# Substitutions in a Nanobody Against Thioredoxin Domain-Containing Protein 17

The target is thioredoxin domain-containing protein 17 from Lymnaeoidea.

Target sequence: MNMVRTISVHGYEALTKALSGIQGSVYILFSGSQDEYGVSWCPDCVKAEPVINKNLEKAPSDATFIHCHVGDRNYWKKQDNEFRKDPKFLVKCVPTLLKFGSPQRLEEEQLFKDDLIQMMFEED

Starting nanobody, numbered sequentially: QVQLQESGGGLVQAGGSLRLSCAASEHTVTFDRMGWFRQAPGKEREFVAAIDTSLGRTYYADSVKGRFTISRDNAKRTQYLQMSSLKPEDTAVYYCAAAVFGLVPRLPEAYDYWGQGTQVTVSS

This is the structural model for those sequences.
């Protein structure tokens, strides 16, 4: 079974470094980072995880799927954080799934919908 | 296809030790978290231990903390559960599990792939 290549990065610098080395289509999921107990501070990210993972097999097999942990809640609350400012991302909320270099994105409750995730992976 | 294979279960006297192993098949999917769960007859599957594959953080159920140690050999794609000071209450089928996103370590629903289980029996 051909699965999309997946990688995890922690923080803005790791994301930008990973992107510089990747060819082809890239999908990026932005989630709240885990606390010391290993639990994400983002309840909607936790709820979205099983739905997104169930649909990963629908992603193009030649694409890369990046799971980006944005940082702790205090960092994320800062309206001038790097993810919110960078014109390549302009992330307003978590969870956000976007296709890098494209206006296509799904935010928050949209990521609880199998059909929307599937449509995003199917669009060129 | 991702397949997980447990080994190392068996019969042991109370106070004894066992080491469980879990090997993952070769594939393109990267897991954020690997874990162990167990199920005794007539009970719900319960969390035992987990490890973050990139961050290296470990998580344990209170009932096993200080007695069990989870570890991982990334080169062999194998995780281990070292169990010491075993008690009859530890008797169960032990399951290896893997999660692609790893946002909640203690919930079985957060794990995407499961092994078939290996029996551990601790005699008094």
């Amino acid at each position: 079974m051909n699965m999309v290549r997946t990688i995890s990065v922690h923080g803005y610098e790791a994301l930008t470094k990973a992107l510089s080395g990747i060819q082809g289509s890239v999908y990026i999921l932005f989630s709240g980072s885990q606390d010391e107990y290993g639990v994400s501070w983002c309840p909607d990210c936790v709820k979205a995880e099983p739905v997104i993972n169930k649909n990963l097999e629908k992603a193009p097999s030649d694409a890369t799927f990046i799971h980006c942990h944005v940082g702790d809640r205090n960092y994320w609350k800062k309206q001038d954080n790097e993810f919110r400012k960078d014109p390549k991302f302009l992330v307003k909320c978590v969870p956000t799934l976007l296709k890098f270099g494209s206006p296509q994105r799904l935010e928050e409750e949209q990521l609880f919908k199998d059909d929307l995730i599937q449509m995003m992976f199917e669009e060129d | 296809q991702v397949q997980l294979q447990e080994s190392g279960g068996g019969l042991v006297q109370a106070g004894g030790s066992l080491r469980l192993s879990c090997a993952a098949s070769e594939h393109t999917v990267t897991f954020d978290r690997m874990g162990w769960f167990r199920q005794a007859p007539g009970k719900e599957r319960e969390f035992v231990a987990a490890i973050d594959t990139s961050l290296g953080r470990t998580y344990y159920a209170d009932s096993v903390k200080g007695r069990f140690t989870i570890s991982r050999d990334n080169a062999k794609r194998t995780q281990y559960l070292q169990m010491s000071s075993l008690k009859p209450e530890d008797t169960a089928v032990y399951y290896c599990a893997a999660a692609v996103f790893g946002l909640v370590p203690r919930l079985p629903e957060a794990y995407d792939y499961w092994g078939q289980g290996t029996q551990v029996t601790v005699s008094s």

Every structure and outcome here reflects how a computational model sees the interface, and none comes from an experiment.

## Design 1: G102N

The CDR3 substitution G102N is predicted to impair binding. Gly102 hydrogen-bonds through its backbone to target Gln34, whereas the asparagine variant cannot be placed reliably on the target. The loop may need glycine's small size or its freedom to adopt unusual backbone angles. The starting sequence remains the working design.

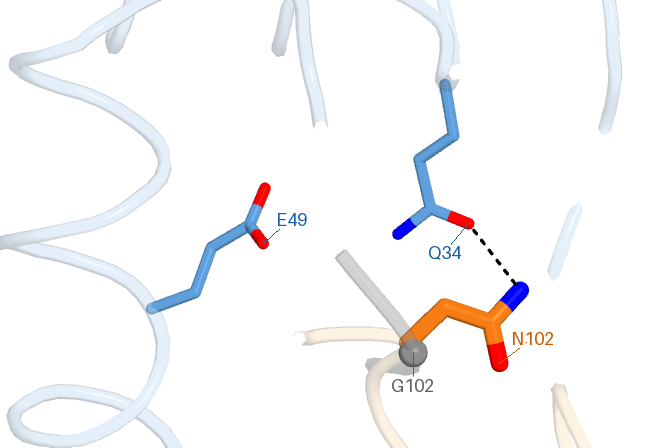
G102N near target Gln34 and Glu49, with the old residue gray, the new one orange and the target's residues blue. Only one of the repeated predictions is pictured each time, with dashes for its possible hydrogen bonds; only those that persist from model to model count as bonds in the text.

## Design 2: F101G

With F101G, also in CDR3, the nanobody is expected to be a weaker binder. Phe101 nestles among target Leu29, Glu49, Ile52, Asn53, Leu56, Phe65 and His67. The glycine variant has no well-defined binding mode, probably because it leaves this largely hydrophobic pocket empty. Phenylalanine stays.

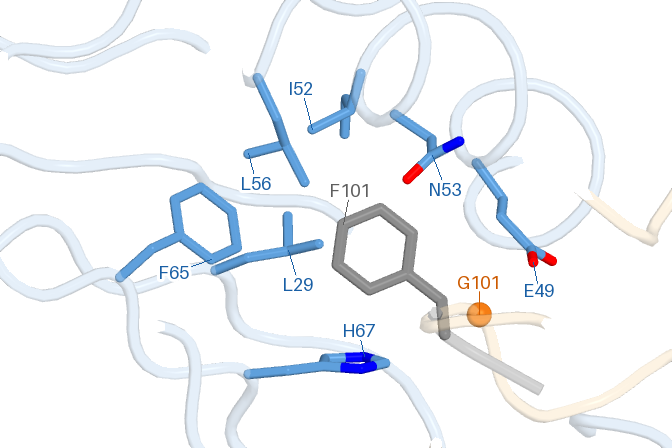
F101G, overlaid on the earlier pose, among target residues including Leu29, Ile52, Leu56 and Phe65.

## Design 3: D32N, L55F and G102V

Combining D32N, L55F and G102V, one in each CDR, is predicted to diminish binding. In the working design, Asp32 hydrogen-bonds to target Ser8, Leu55 rests on target His10, and Gly102 bonds to target Gln34. The variant's position is too uncertain to reveal new contacts. Losing the glycine is a plausible cause, given Design 1, but the effects cannot be separated. All three are dropped.

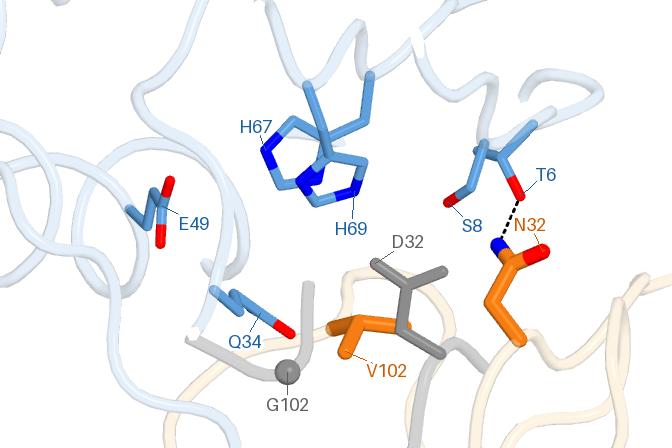
D32N and G102V with target Thr6, Ser8, Gln34, Glu49, His67 and His69.

## Design 4: A110Y

A110Y in CDR3 is predicted to improve binding. Ala110 only grazes target Glu49. Tyrosine reaches across Val46, Glu49 and Pro50 on the target's helix and hydrogen-bonds to the Val46 backbone. The gain likely comes from covering surface beyond the reach of a methyl group. Tyr110 enters the working design.

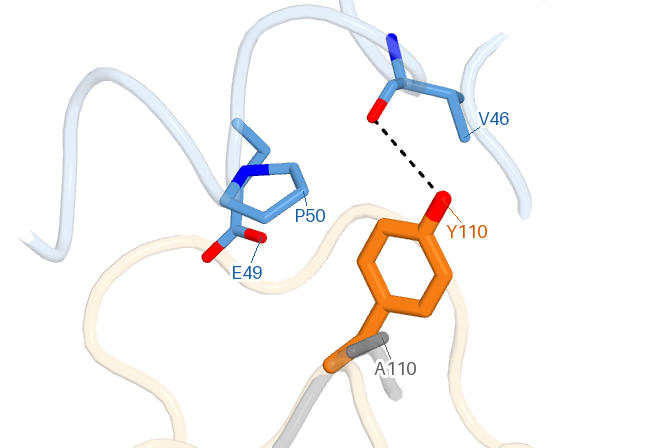
A110Y beside target Val46, Glu49 and Pro50.

## Design 5: R57Y

A nanobody carrying R57Y in CDR2 is predicted to bind far worse. Arg57 donates a hydrogen bond to the backbone of target Asp35, and with tyrosine no dependable arrangement of the complex emerges. Beside the target's acidic Asp35 and Glu36, a flexible, positive side chain may fit better than a neutral ring. Arginine is retained.

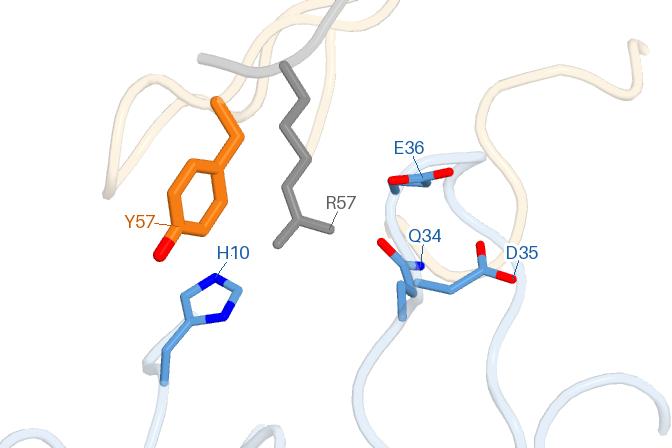
R57Y with target His10, Gln34, Asp35 and Glu36.

## Design 6: F101L

The CDR3 substitution F101L is predicted to stabilize the complex. Leucine keeps the contacts with target Leu29, Glu49, Ile52, Asn53 and His67, giving up Leu56 and Phe65. Its neighbors adjust: binder Val100 now meets target Leu56, the Leu103 backbone bonds to target Glu49, and binder Asp112 no longer sits close to that glutamate's like charge.

Taken with Design 2, this suggests that the pocket needs a hydrophobic occupant, but that one smaller than phenylalanine lets the loop settle better. Leu101 is carried forward.

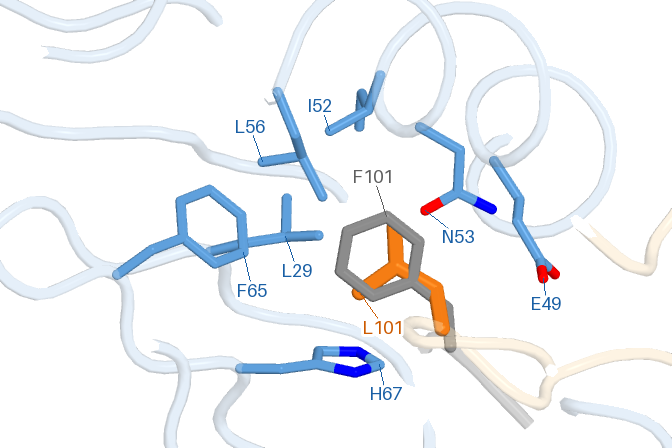
F101L among target Leu29, Glu49, Ile52, Asn53, Leu56, Phe65 and His67.

## Design 7: Y59W and Y110F

Together, Y59W in CDR2 and Y110F in CDR3 are predicted to leave binding about the same. Tryptophan lies against target Tyr37 and Gly38, just as Tyr59 does. Phe110 still covers target Val46 and Glu49 but loses Pro50 and the hydrogen bond. Both sites appear to tolerate another aromatic ring, and the working design is unchanged.

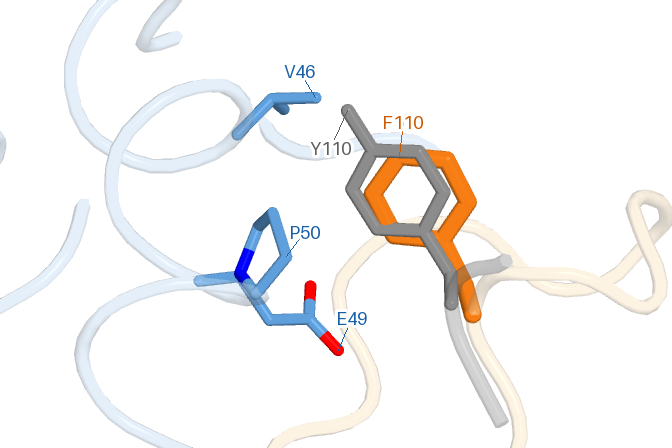
Y110F near target Val46, Glu49 and Pro50.

## Design 8: Y110F

On its own, Y110F is expected to give an equally strong binder. The bond to the target's Val46 backbone and the Pro50 contact again disappear, and binder Val100 parts from target Leu56. Since removing the hydroxyl costs so little, the ring probably supplies most of the benefit in Design 4. Tyr110 stays.

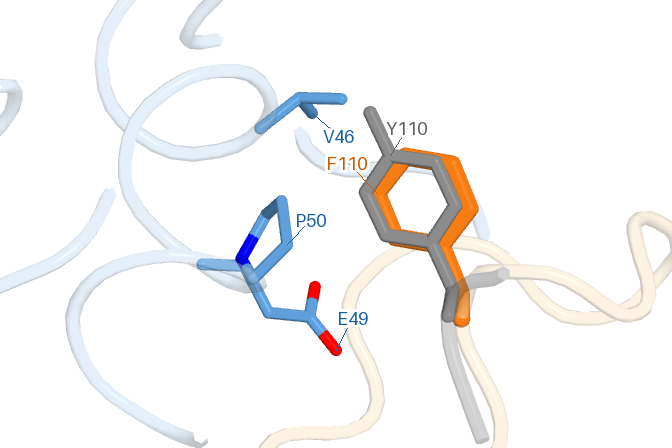
The single substitution Y110F with target Val46, Glu49 and Pro50.

## Design 9: V29I, L103I and P105V

V29I in CDR1, with L103I and P105V in CDR3, is predicted to destabilize the complex greatly. Ile29 and Val105 preserve contacts with target Met3 and Gly38, respectively. Ile103 trades leucine's backbone bonds to target Ser40 and Glu49 for one to Gln34. Binder Arg33, Arg57 and Tyr110 also lose their bonds to the target backbone, although Arg57 finds another at Gln34 and Tyr59 reaches target Glu36.

Branching near the backbone or losing proline's rigidity may reshape CDR3, but no single cause is isolated. None is kept.

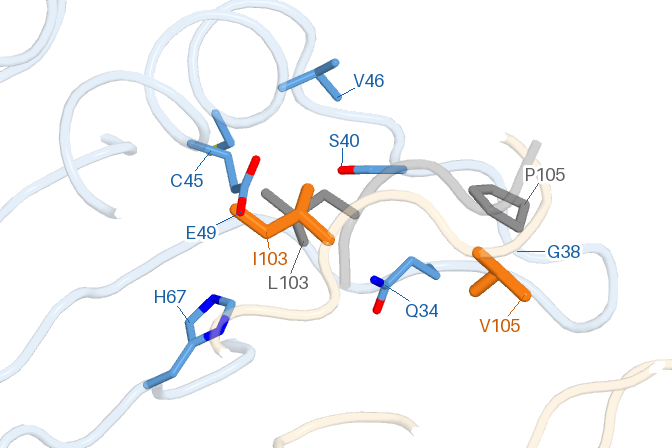
L103I and P105V with target residues including Gln34, Gly38, Ser40 and Glu49.

## Design 10: V29Y and L103H

The pair V29Y and L103H is predicted to impair binding severely. Tyr29 adds target Thr6 to the existing Met3 contact. His103 hydrogen-bonds to target Glu49 but abandons leucine's contacts with Ser31, Ser40, Cys45 and His67, while binder Asp32 loses its bond to target His69. The imidazole may be the wrong shape for this recess, though the tyrosine could share responsibility. Both are discarded.

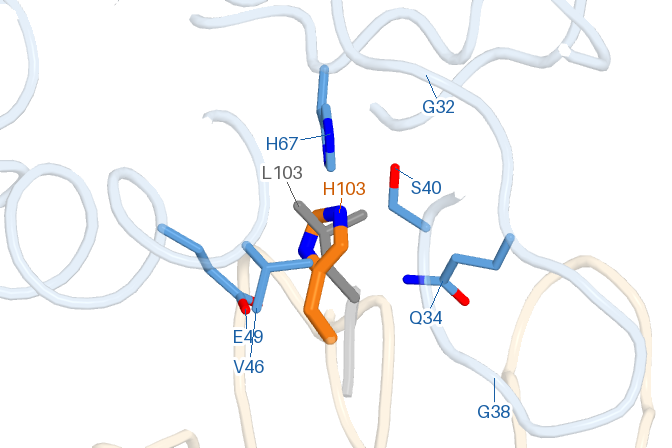
L103H with target residues including Ser40, Val46, Glu49 and His67.

## Design 11: D32N and V104K

With D32N in CDR1 and V104K in CDR3, the nanobody is expected to be a much weaker binder. In the working design, Asp32 hydrogen-bonds to target Ser8, His67 and His69, and Val104 touches target Val46. The variant cannot be positioned with confidence. Removing a carboxylate from a polar cluster or placing a charge against valine could each be costly, and neither substitution is retained.

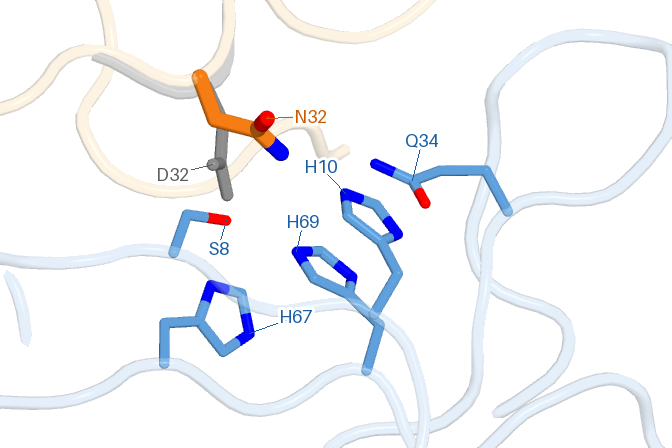
D32N, overlaid on the earlier pose, with target Ser8, His10, Gln34, His67 and His69.

## Design 12: D32E and D112N

D32E in CDR1 and D112N in CDR3 are together predicted to boost binding greatly. Glu32 keeps the hydrogen bonds to target Ser8, His67 and His69, and its longer chain also presses against Ser8 and His67. Asn112 remains against target Asn53, here without aspartate's hydrogen bond.

Glutamate may reach the cluster more comfortably, and asparagine removes a negative charge near the helix bearing target Glu49. Their separate shares are unknown, and both join the working design.

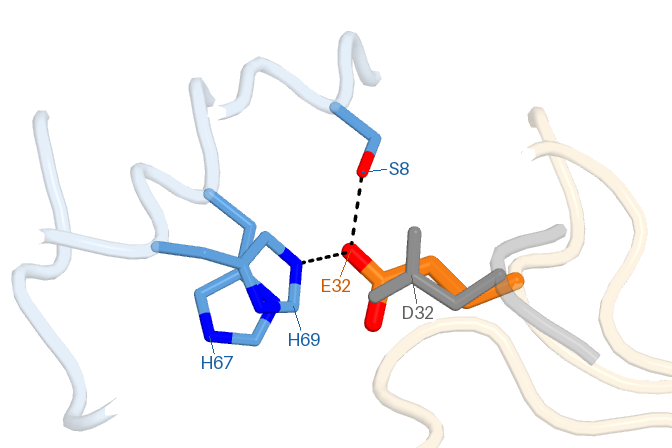
D32E beside target Ser8, His67 and His69.

## Design 13: N112S

N112S is predicted to make little difference to binding. The shorter serine scarcely reaches target Asn53, on which asparagine rests, so close packing here seems dispensable. Asn112 remains.

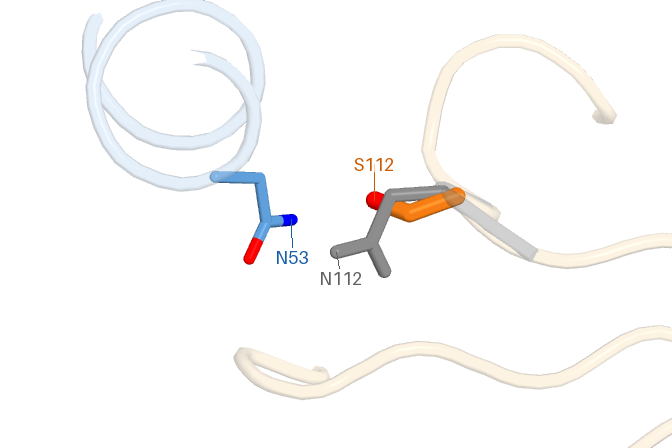
N112S next to target Asn53.

## Design 14: T28R

The CDR1 variant T28R is predicted to bind about as well as the working design. Arginine retains the contact with target Arg5 and the backbone pairing with Thr6, but bonds to the backbone of target Ser61 instead of Met3. Binder Gln1 gains a bond to target Met1, while binder Arg57, Leu103 and Pro105 each give up an interaction. Gains and losses may cancel, and Thr28 stays.

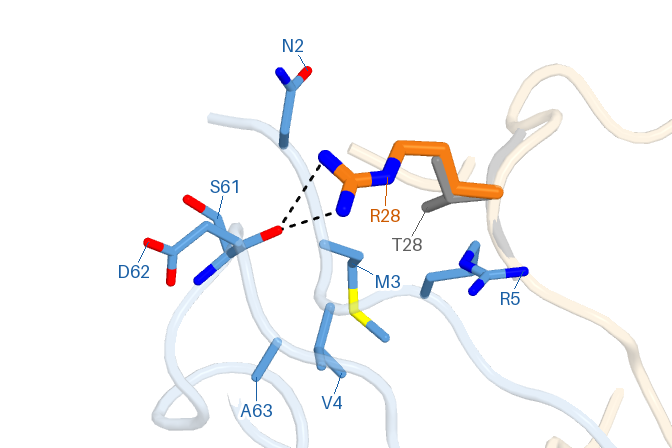
T28R with target residues including Met3, Arg5 and Ser61.

## Design 15: V29L, R57K and L103T

Introducing V29L, R57K and L103T across the three CDRs is predicted to improve binding. Binder Leu29 touches target Thr6 as well as Met3. Lys57 keeps the positive charge but loses the bond to target Asp35 and only brushes Glu36. Thr103 gives up leucine's broad packing and its bond to target Ser40, instead touching Val46 and bonding to Glu49 through its hydroxyl. Binder Arg33 gains a bond to target Gln34, and Val104 shifts from target Val46 to Val39.

These mixed changes do not clearly explain the gain. All three substitutions are adopted.

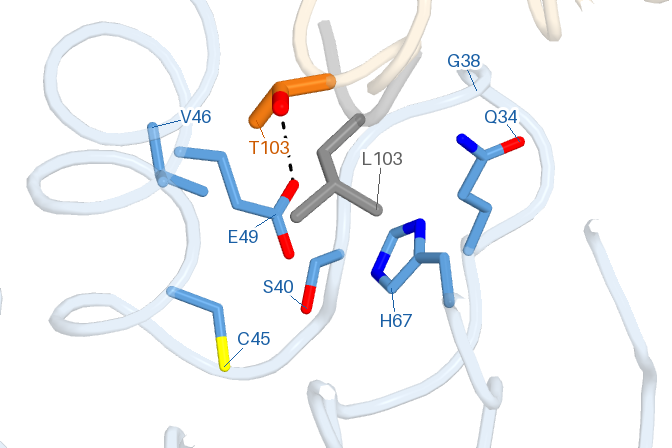
L103T with target residues including Gln34, Ser40, Val46 and Glu49.

## What the target asks of a binder

Design 15 is the best overall. It carries V29L, D32E, R57K, F101L, L103T, A110Y and D112N, has a confidently modelled interface, and is predicted to bind far better than the starting nanobody.

Its sequence: QVQLQESGGGLVQAGGSLRLSCAASEHTLTFERMGWFRQAPGKEREFVAAIDTSLGKTYYADSVKGRFTISRDNAKRTQYLQMSSLKPEDTAVYYCAAAVLGTVPRLPEYYNYWGQGTQVTVSS

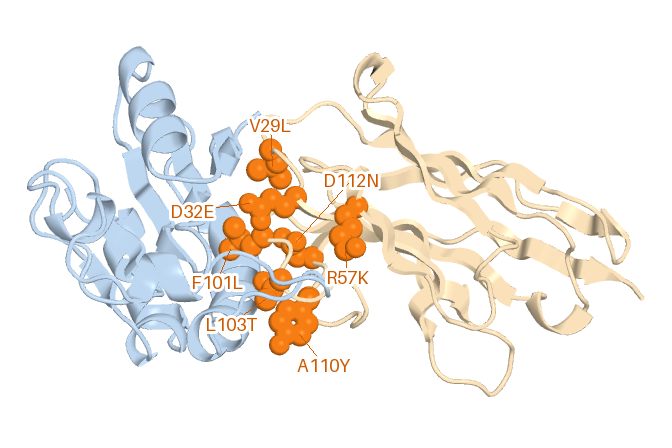
The whole final complex, with the target pale blue, the binder pale orange and side chains that differ from the start as orange spheres.

In CDR3, the predictions favor a medium-sized hydrophobic residue at 101 for the pocket around target Leu29 and Ile52, glycine at 102, and an aromatic ring at 110 against the target's helix. In CDR1, Thr28 and Thr30 bond to the target's strand at Thr6, and glutamate appears to suit position 32, facing target Ser8, His67 and His69. That glutamate and a neutral residue at 112 are supported only jointly, as are binder Leu29, Lys57 and Thr103.

The predictions argue against emptying the pocket at 101, adding a side chain at 102, or replacing the positive residue at 57 with tyrosine. Asparagine at 32, isoleucine or histidine at 103, lysine at 104 and valine at 105 also call for caution, although each appears only in combination with other substitutions.